# Nanobody swaps against a Burkholderiales N-acetyltransferase

The target is UDP-4-amino-4,6-dideoxy-N-acetyl-alpha-D-glucosamine N-acetyltransferase from Burkholderiales.

Target sequence: MNSRLYILGTGGYAKEVAQLAHAVMQATGPWKEIAFLGEGEADARTAMPFGQVVGTDELLLDARHDLDVVIGIGSPRIRQALATRLSSLTHLRFPNLFHPRMTVSPEYLKCGVGNLFHAGSAVECDVVLGDFNVFNLNTTIGHDSVIGSCNVFNPGCNVSGNVRVGDGCLAGTGCQVLEKLSVASRTTLGAGSVLVRSVDAEDGVYVGVPARRRR

Starting nanobody, numbered sequentially: QVQLVESGGGLVQAGGSLKVSCAASGRAFGYYDLAWFRQAPGKEREFVSGINFGRSTEYADSVKGRFTISRDNTKNTVSLQMDSLKPEDTAVYYCAAAFNSGYAYIRESWVDYWGQGTQVTVSS

The two are predicted to dock like this:
Amino acid sequence: MNSRLYILGTGGYAKEVAQLAHAVMQATGPWKEIAFLGEGEADARTAMPFGQVVGTDELLLDARHDLDVVIGIGSPRIRQALATRLSSLTHLRFPNLFHPRMTVSPEYLKCGVGNLFHAGSAVECDVVLGDFNVFNLNTTIGHDSVIGSCNVFNPGCNVSGNVRVGDGCLAGTGCQVLEKLSVASRTTLGAGSVLVRSVDAEDGVYVGVPARRRR
Amino acid sequence: QVQLVESGGGLVQAGGSLKVSCAASGRAFGYYDLAWFRQAPGKEREFVSGINFGRSTEYADSVKGRFTISRDNTKNTVSLQMDSLKPEDTAVYYCAAAFNSGYAYIRESWVDYWGQGTQVTVSS
Repeated sequence: MNSRLYILGTGGYAKEVAQLAHAVMQATGPWKEIAFLGEGEADARTAMPFGQVVGTDELLLDARHDLDVVIGIGSPRIRQALATRLSSLTHLRFPNLFHPRMTVSPEYLKCGVGNLFHAGSAVECDVVLGDFNVFNLNTTIGHDSVIGSCNVFNPGCNVSGNVRVGDGCLAGTGCQVLEKLSVASRTTLGAGSVLVRSVDAEDGVYVGVPARRRR
Repeated sequence: QVQLVESGGGLVQAGGSLKVSCAASGRAFGYYDLAWFRQAPGKEREFVSGINFGRSTEYADSVKGRFTISRDNTKNTVSLQMDSLKPEDTAVYYCAAAFNSGYAYIRESWVDYWGQGTQVTVSS
């Protein structure tokens, strides 16, 4: 039984992940402490909420012990790179963290590993998720939606039913995705935008109401 | 905390069927991946079957096609229906819970909570 949960990262989002992890530990366990992994000398001087910095990501390479780790970095691109590098390490476990105040019916959710569901988020029935997604505060995912991996949904995003989202997307605070739409991988949806048409091309940035590709 | 209590073990003739069940206490049950392990006398404990948070299942090769795992999050139970039982299935069967990470196969080192075990004996 692992007594420690590792958070990879020491920035602002890592603090939010620590708050999520603390709430999970209080409600369900199993961990007794939170430990942060930083990027060297600057991180060694930083106090962290709910835990402390104990080293760098090099600690994750030690295969002598199974380790529980979550990604505390909010950039989809960086999450994708980390997921790729870490997933080959068979001694790592990537727990899914469900805040006690989020809404889900577990029997009607299929998901991979390392997903983070912050307070007030809600996932409706028959949703399928990949790995390492972030569903930040008050995000909703409608029924039958299929979401890939390493996507970051910022606070207050609403994704309707039967939506398909690729990998590595960033949904800005308060954005809306209407039903039956597809969103290609590595798409950025601007804060407050309303997507009313599918995004077929990868790597685009869409803003406004209705959302349009930014030039 | 999660507490796990097995039931339904007993003596059965080869070729017969038996269902073991595991009741869990605590609100956290739906957030754990669940498994059955077994330990025969003089042998190491081995994985039998698992069912994750999203109801994906995994079975040890020795039990595929004969055993069926299921979970009921409303009743906080996980069950193992064992059909076509053989004498080599004789073991103490342990319910196990690991904090969910999406895997249906659960390594023994990932198990956070164990039940006390229930004996299954298959006579020839």

All structures and binding effects here are computed, and none has been checked by experiment.

## Round 1: G54H + S101R

Gly54 in CDR2 grazes target Pro106 and Leu109, and Ser101 in CDR3 rests against target Arg93. Relative to the start, predicted affinity is lowered.

His54 meets target Leu109 and Lys110. Arg101 pairs with target Asp68 but sits near the like-charged Arg93, which loses its bonds to binder Trp110 and Asp112. Repulsion may contribute, and the start remains the incumbent.

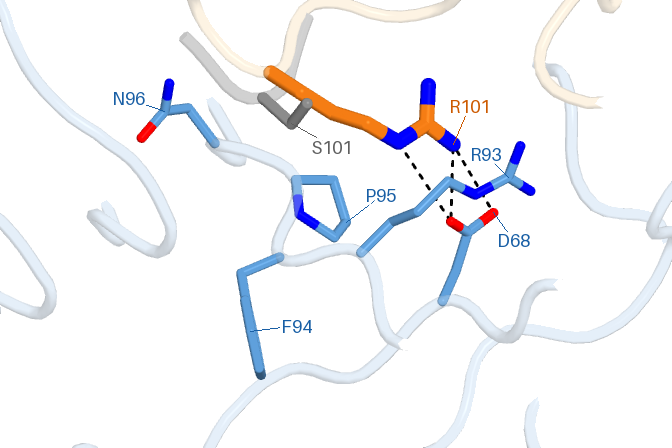
S101R near target Asp68 and Arg93, with the old side chain gray, the new one orange and target residues blue. Throughout, dashed lines are the polar contacts of just the one model drawn; the description keeps to bonds found in a majority of the models.

## Round 2: W110E + D112V

In CDR3, Trp110 lies against target Asp66 and Arg93, while Asp112 touches Pro30 and salt-bridges Arg93. With both swaps in place, the binder is predicted to underperform the incumbent.

Glu110 takes over the salt bridge but approaches the negative target Asp68, Val112 contributes little, and several CDR1 contacts disappear. An ion pair may be poor compensation for an aromatic ring.

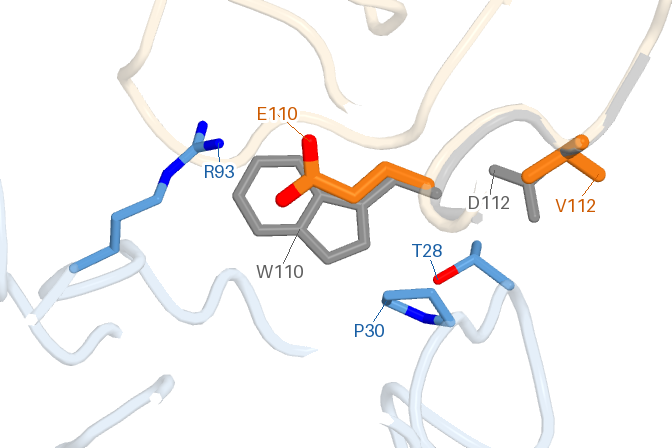
W110E + D112V near target Thr28, Pro30 and Arg93, with the old binder overlaid on the new pose.

## Round 3: R55Q + D112K

Arg55 in CDR2 leans on target Glu107, and Asp112 pairs with target Arg93. Under these swaps, the interface is expected to become far weaker.

The binder cannot be placed reliably, so contacts offer no explanation. Repulsion between Lys112 and target Arg93 is only a guess.

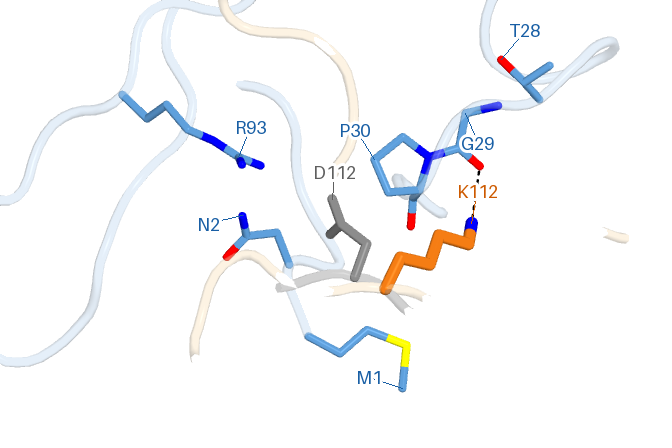
D112K with target Pro30 and Arg93.

## Round 4: Y31F + F99Y

Tyr31 in CDR1 touches target Phe98, while Phe99 in CDR3 nestles among target residues including Val24, Pro30, Trp31 and Pro95. Following the swaps, modelled binding is stronger, and both are kept.

Phe31 extends to target Val104 and Pro106, a nonpolar patch that plausibly prefers a ring without a hydroxyl. Tyr99 retains most of the packing and hydrogen-bonds to the backbone of target Asn96. Either swap could be responsible.

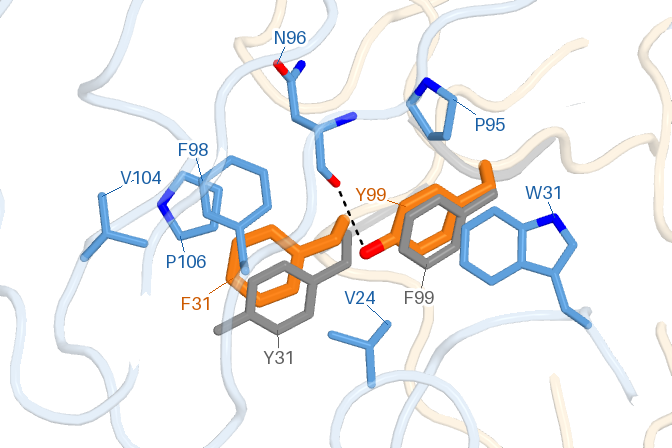
Y31F + F99Y among target Trp31, Asn96, Phe98 and Pro106.

## Round 5: R107K + D112I

Arg107 in CDR3 bonds to target Asp66 and the Thr90 backbone, and Asp112 still pairs with target Arg93. Carrying these swaps, the binder is impaired in predicted binding.

Lys107 reproduces both arginine contacts. Ile112 touches target Pro30 but cannot salt-bridge, and binder Trp110 loses its backbone bond to target Arg93, so the cost probably arises there.

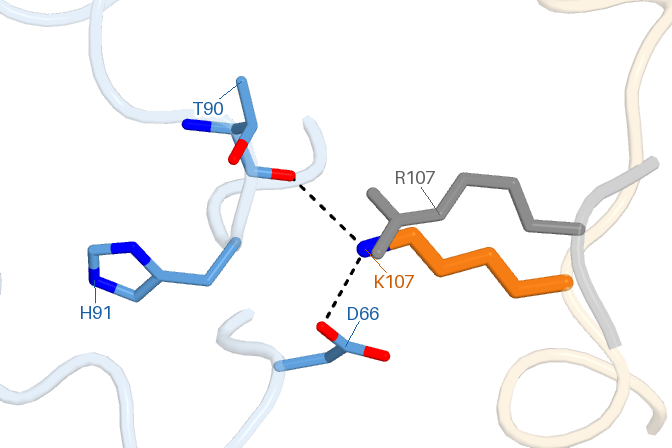
R107K beside target Asp66, Thr90 and His91.

## Round 6: Y32L + F53K + D112L

Tyr32 in CDR1 bonds to the target Thr28 backbone, Phe53 in CDR2 covers target Phe98, Pro106 and Cys111, and Asp112 holds target Arg93. The swaps yield a far looser binder in the prediction.

No trustworthy pose emerges. Leucine cannot make tyrosine's hydrogen bond and lysine suits a greasy patch poorly, but the cause is unresolved.

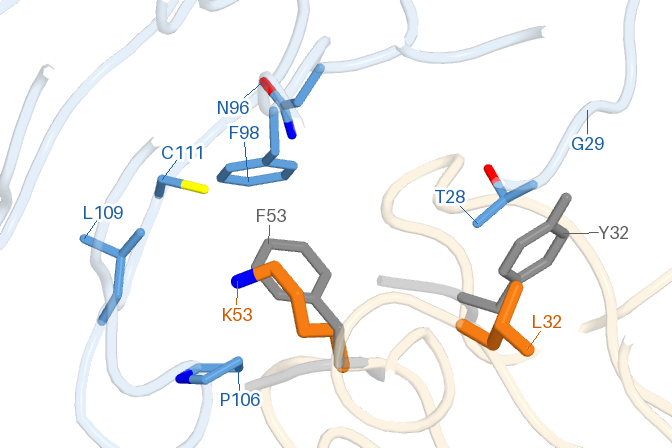
Y32L + F53K with target Thr28, Phe98, Pro106 and Cys111.

## Round 7: F31I + R55K

Consider replacing Phe31, which spans target Phe98, Val104 and Pro106, and Arg55, beside target Glu107. Relative to the incumbent, computed affinity drops.

Lys55 gains a salt bridge to Glu107, but Ile31 reaches only Phe98. The smaller, branched side chain probably covers too little of that patch.

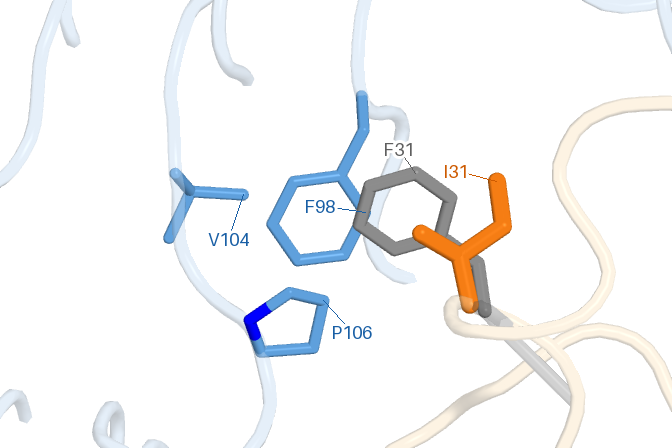
F31I against target Phe98, Val104 and Pro106.

## Round 8: S56D + N100T + Y103R

In the incumbent, Ser56 in CDR2 and Tyr103 in CDR3 lack stable contacts, while Asn100 hydrogen-bonds to target Asn96. With these swaps, the binder is predicted to outbind the incumbent, and all three carry forward.

Asp56 salt-bridges target Lys110, and Arg103 lies against target Val113. Thr100 pairs backbones with target Asn96 and touches Phe98, while binder Tyr99 gains hydrogen bonds. A better-seated CDR3 may help, though no swap is isolated.

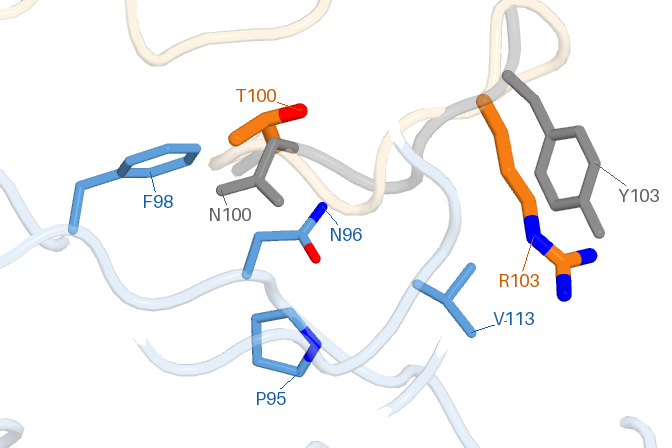
N100T + Y103R near target Asn96, Phe98 and Val113.

## Round 9: F53S

Binder Phe53 sits on target Phe98, Pro106, Leu109 and Cys111. Under this lone swap, the modelled interface becomes stronger, so Ser53 stays.

Serine only skims target Pro106 and Glu107, while binder Ser101 settles against target Arg93. The contacts do not readily explain the gain, although the ring may have crowded neighboring loops.

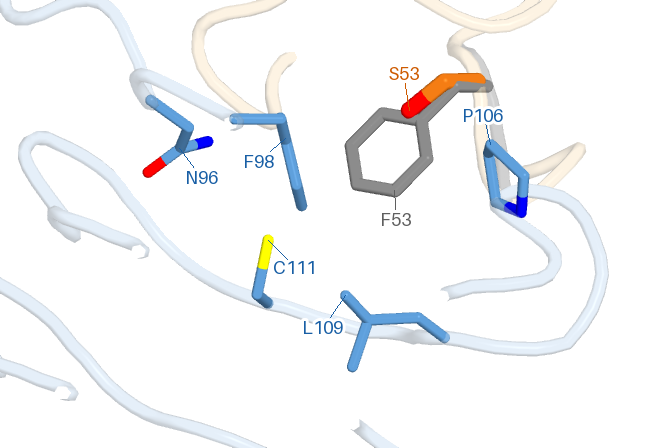
F53S beside target Phe98, Pro106, Leu109 and Cys111.

## Round 10: G30S + Y32M + S101E

Gly30 in CDR1 brushes target Pro106, Tyr32 bonds to target Thr28, and Ser101 touches target Arg93. Following these swaps, the nanobody is expected to bind far more weakly.

Ser30 meets Pro106 and Glu101 bonds to the target Phe94 backbone, but Met32 finds no lasting partner. Losing the Tyr32 anchor, along with the bond from binder Tyr99 to Arg93, may outweigh the additions.

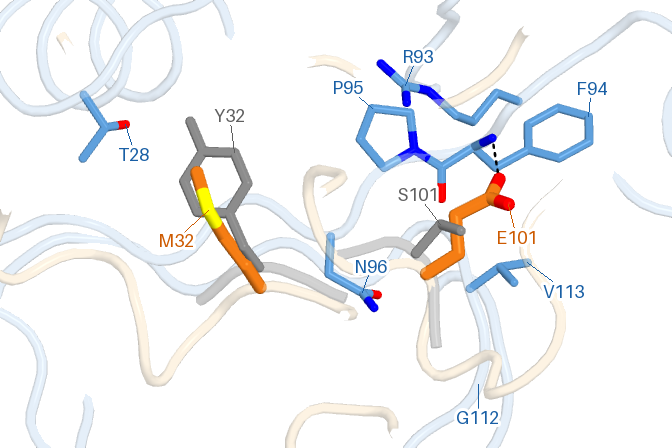
Y32M + S101E with target Thr28, Arg93 and Phe94.

## Round 11: D56E + D112T

Asp56 and Asp112 salt-bridge target Lys110 and Arg93, respectively. Carrying the swaps, the binder has poorer predicted binding than the incumbent.

Both bridges vanish. Glu56 keeps the charge but hardly engages Lys110, perhaps because of its extra length, and Thr112 retains only target Pro30. Little seems to compensate.

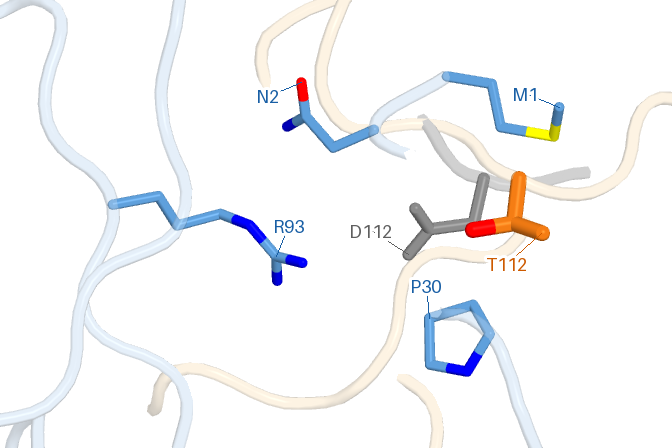
D112T near target Pro30 and Arg93.

## Round 12: S101Q + G102K + Y113L

In CDR3, Ser101 contacts target Arg93, Gly102 grazes target Asn96, Cys111 and Gly112, and Tyr113 rests on target Pro30. The swaps yield a much looser binder by computation.

Gln101 and Lys102 both find target backbone hydrogen bonds, but Leu113 disengages and binder Tyr99 loses contacts. The Asp56 bridge also goes. Together, these losses probably exceed the gains.

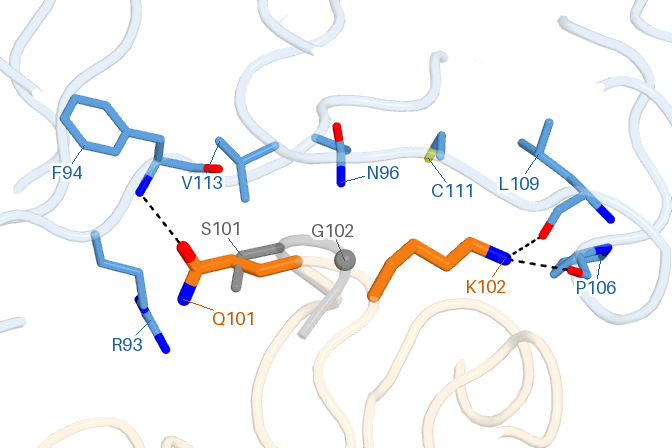
S101Q + G102K among target Phe94, Pro106, Leu109 and Cys111.

## Round 13: G54R + V111I

Consider Gly54, which skirts the target around Pro106 and Lys110, and Val111 in CDR3, which just reaches target Met1. With both replaced, predicted affinity falls sharply.

Ile111 remains peripheral. Arg54 bonds to the target Leu109 backbone and presses against Lys110, whose bridge to binder Asp56 breaks. Binder Tyr99 also loses contacts, suggesting that bulk at position 54 shifts the fit.

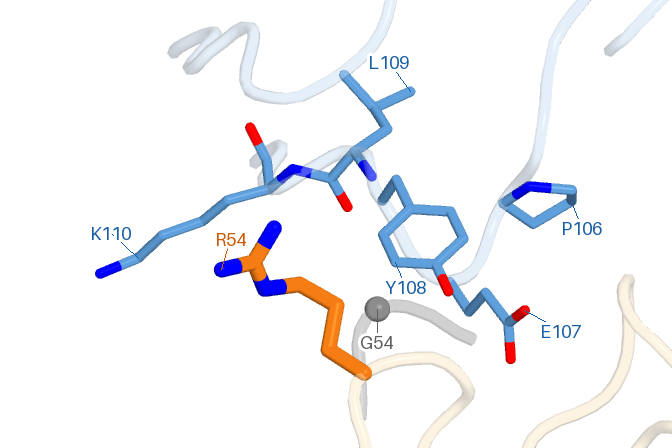
G54R beside target Pro106, Leu109 and Lys110.

## Round 14: G30W + F31L + R103K

Gly30 lies near target Pro106, Phe31 covers the adjoining nonpolar patch, and Arg103 touches target Val113. With these swaps in place, the modelled binder falls far short of the incumbent.

Trp30 takes over the patch, Leu31 contacts target Thr28 and Phe98, and Lys103 keeps Val113. The CDR1 rearrangement may unsettle binder Tyr99, which loses its bond to the target Phe98 backbone.

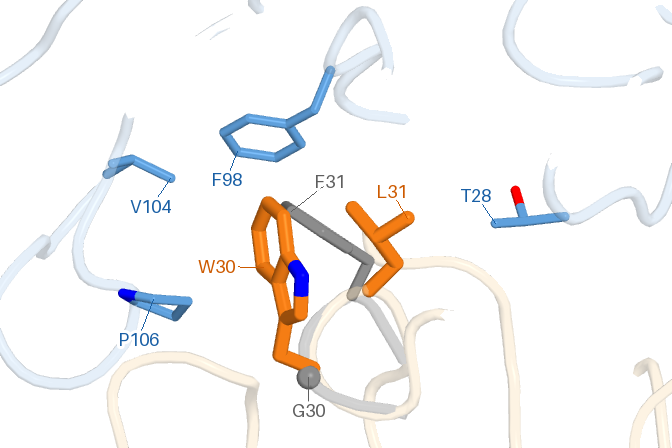
G30W + F31L with target Thr28, Phe98, Val104 and Pro106.

## Round 15: R55G + G102W + D112S

Arg55 touches target Glu107, Gly102 makes only glancing contacts, and Asp112 bridges target Arg93 while sitting near the like-charged Asp68. Under these swaps, the interface is predicted to strengthen, and all three are kept.

Trp102 covers target Phe98, Pro106, Leu109 and Cys111, the patch that binder Phe53 vacated. Gly55 has no steady partner, and Ser112 meets target Met1 and Pro30. New nonpolar burial and relief of repulsion plausibly offset the lost bridges to target Arg93 and Lys110, but the credit cannot be divided.

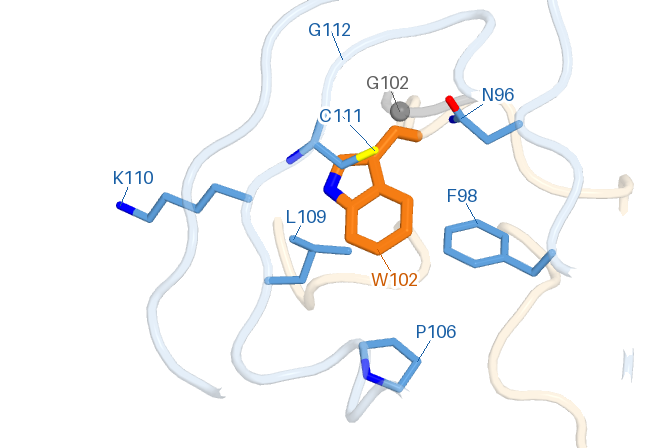
G102W among target Phe98, Pro106, Leu109 and Cys111.

## The resulting design and what the target wants

The best design carries Y31F + F53S + R55G + S56D + F99Y + N100T + G102W + Y103R + D112S. It is predicted to bind far better than the start, with a confidently modelled interface.

Final sequence: QVQLVESGGGLVQAGGSLKVSCAASGRAFGFYDLAWFRQAPGKEREFVSGINSGGDTEYADSVKGRFTISRDNTKNTVSLQMDSLKPEDTAVYYCAAAYTSWRAYIRESWVSYWGQGTQVTVSS

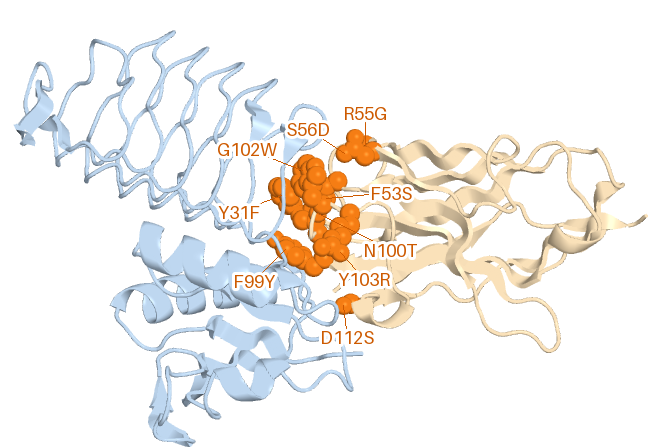
The final complex, with the target pale blue, the binder pale orange and side chains that differ from the start as orange spheres.

The predictions favor aromatic side chains on the target's nonpolar surfaces: binder Phe31 and Trp102 around target Phe98 and Pro106, and binder Tyr99 against target Val24, Pro30 and Trp31. They also favor hydrogen bonds to the target backbone from Tyr32, Tyr99 and Thr100. Binder Arg107, Ser109 and Trp110 supply positive charge, hydrogen bonds and packing around target Asp66 and Arg93.

Small residues appear preferable at binder positions 30, 53, 54 and 101, though only position 53 is tested alone. Designs with aliphatic replacements for the rings at 31 or 32, or with added positive charge near target Arg93, all have weaker predicted binding. The salt bridges from positions 56 and 112 look expendable only in the design that also gains substantial packing. New contacts are best avoided when they come at the expense of these aromatic anchors and their hydrogen bonds.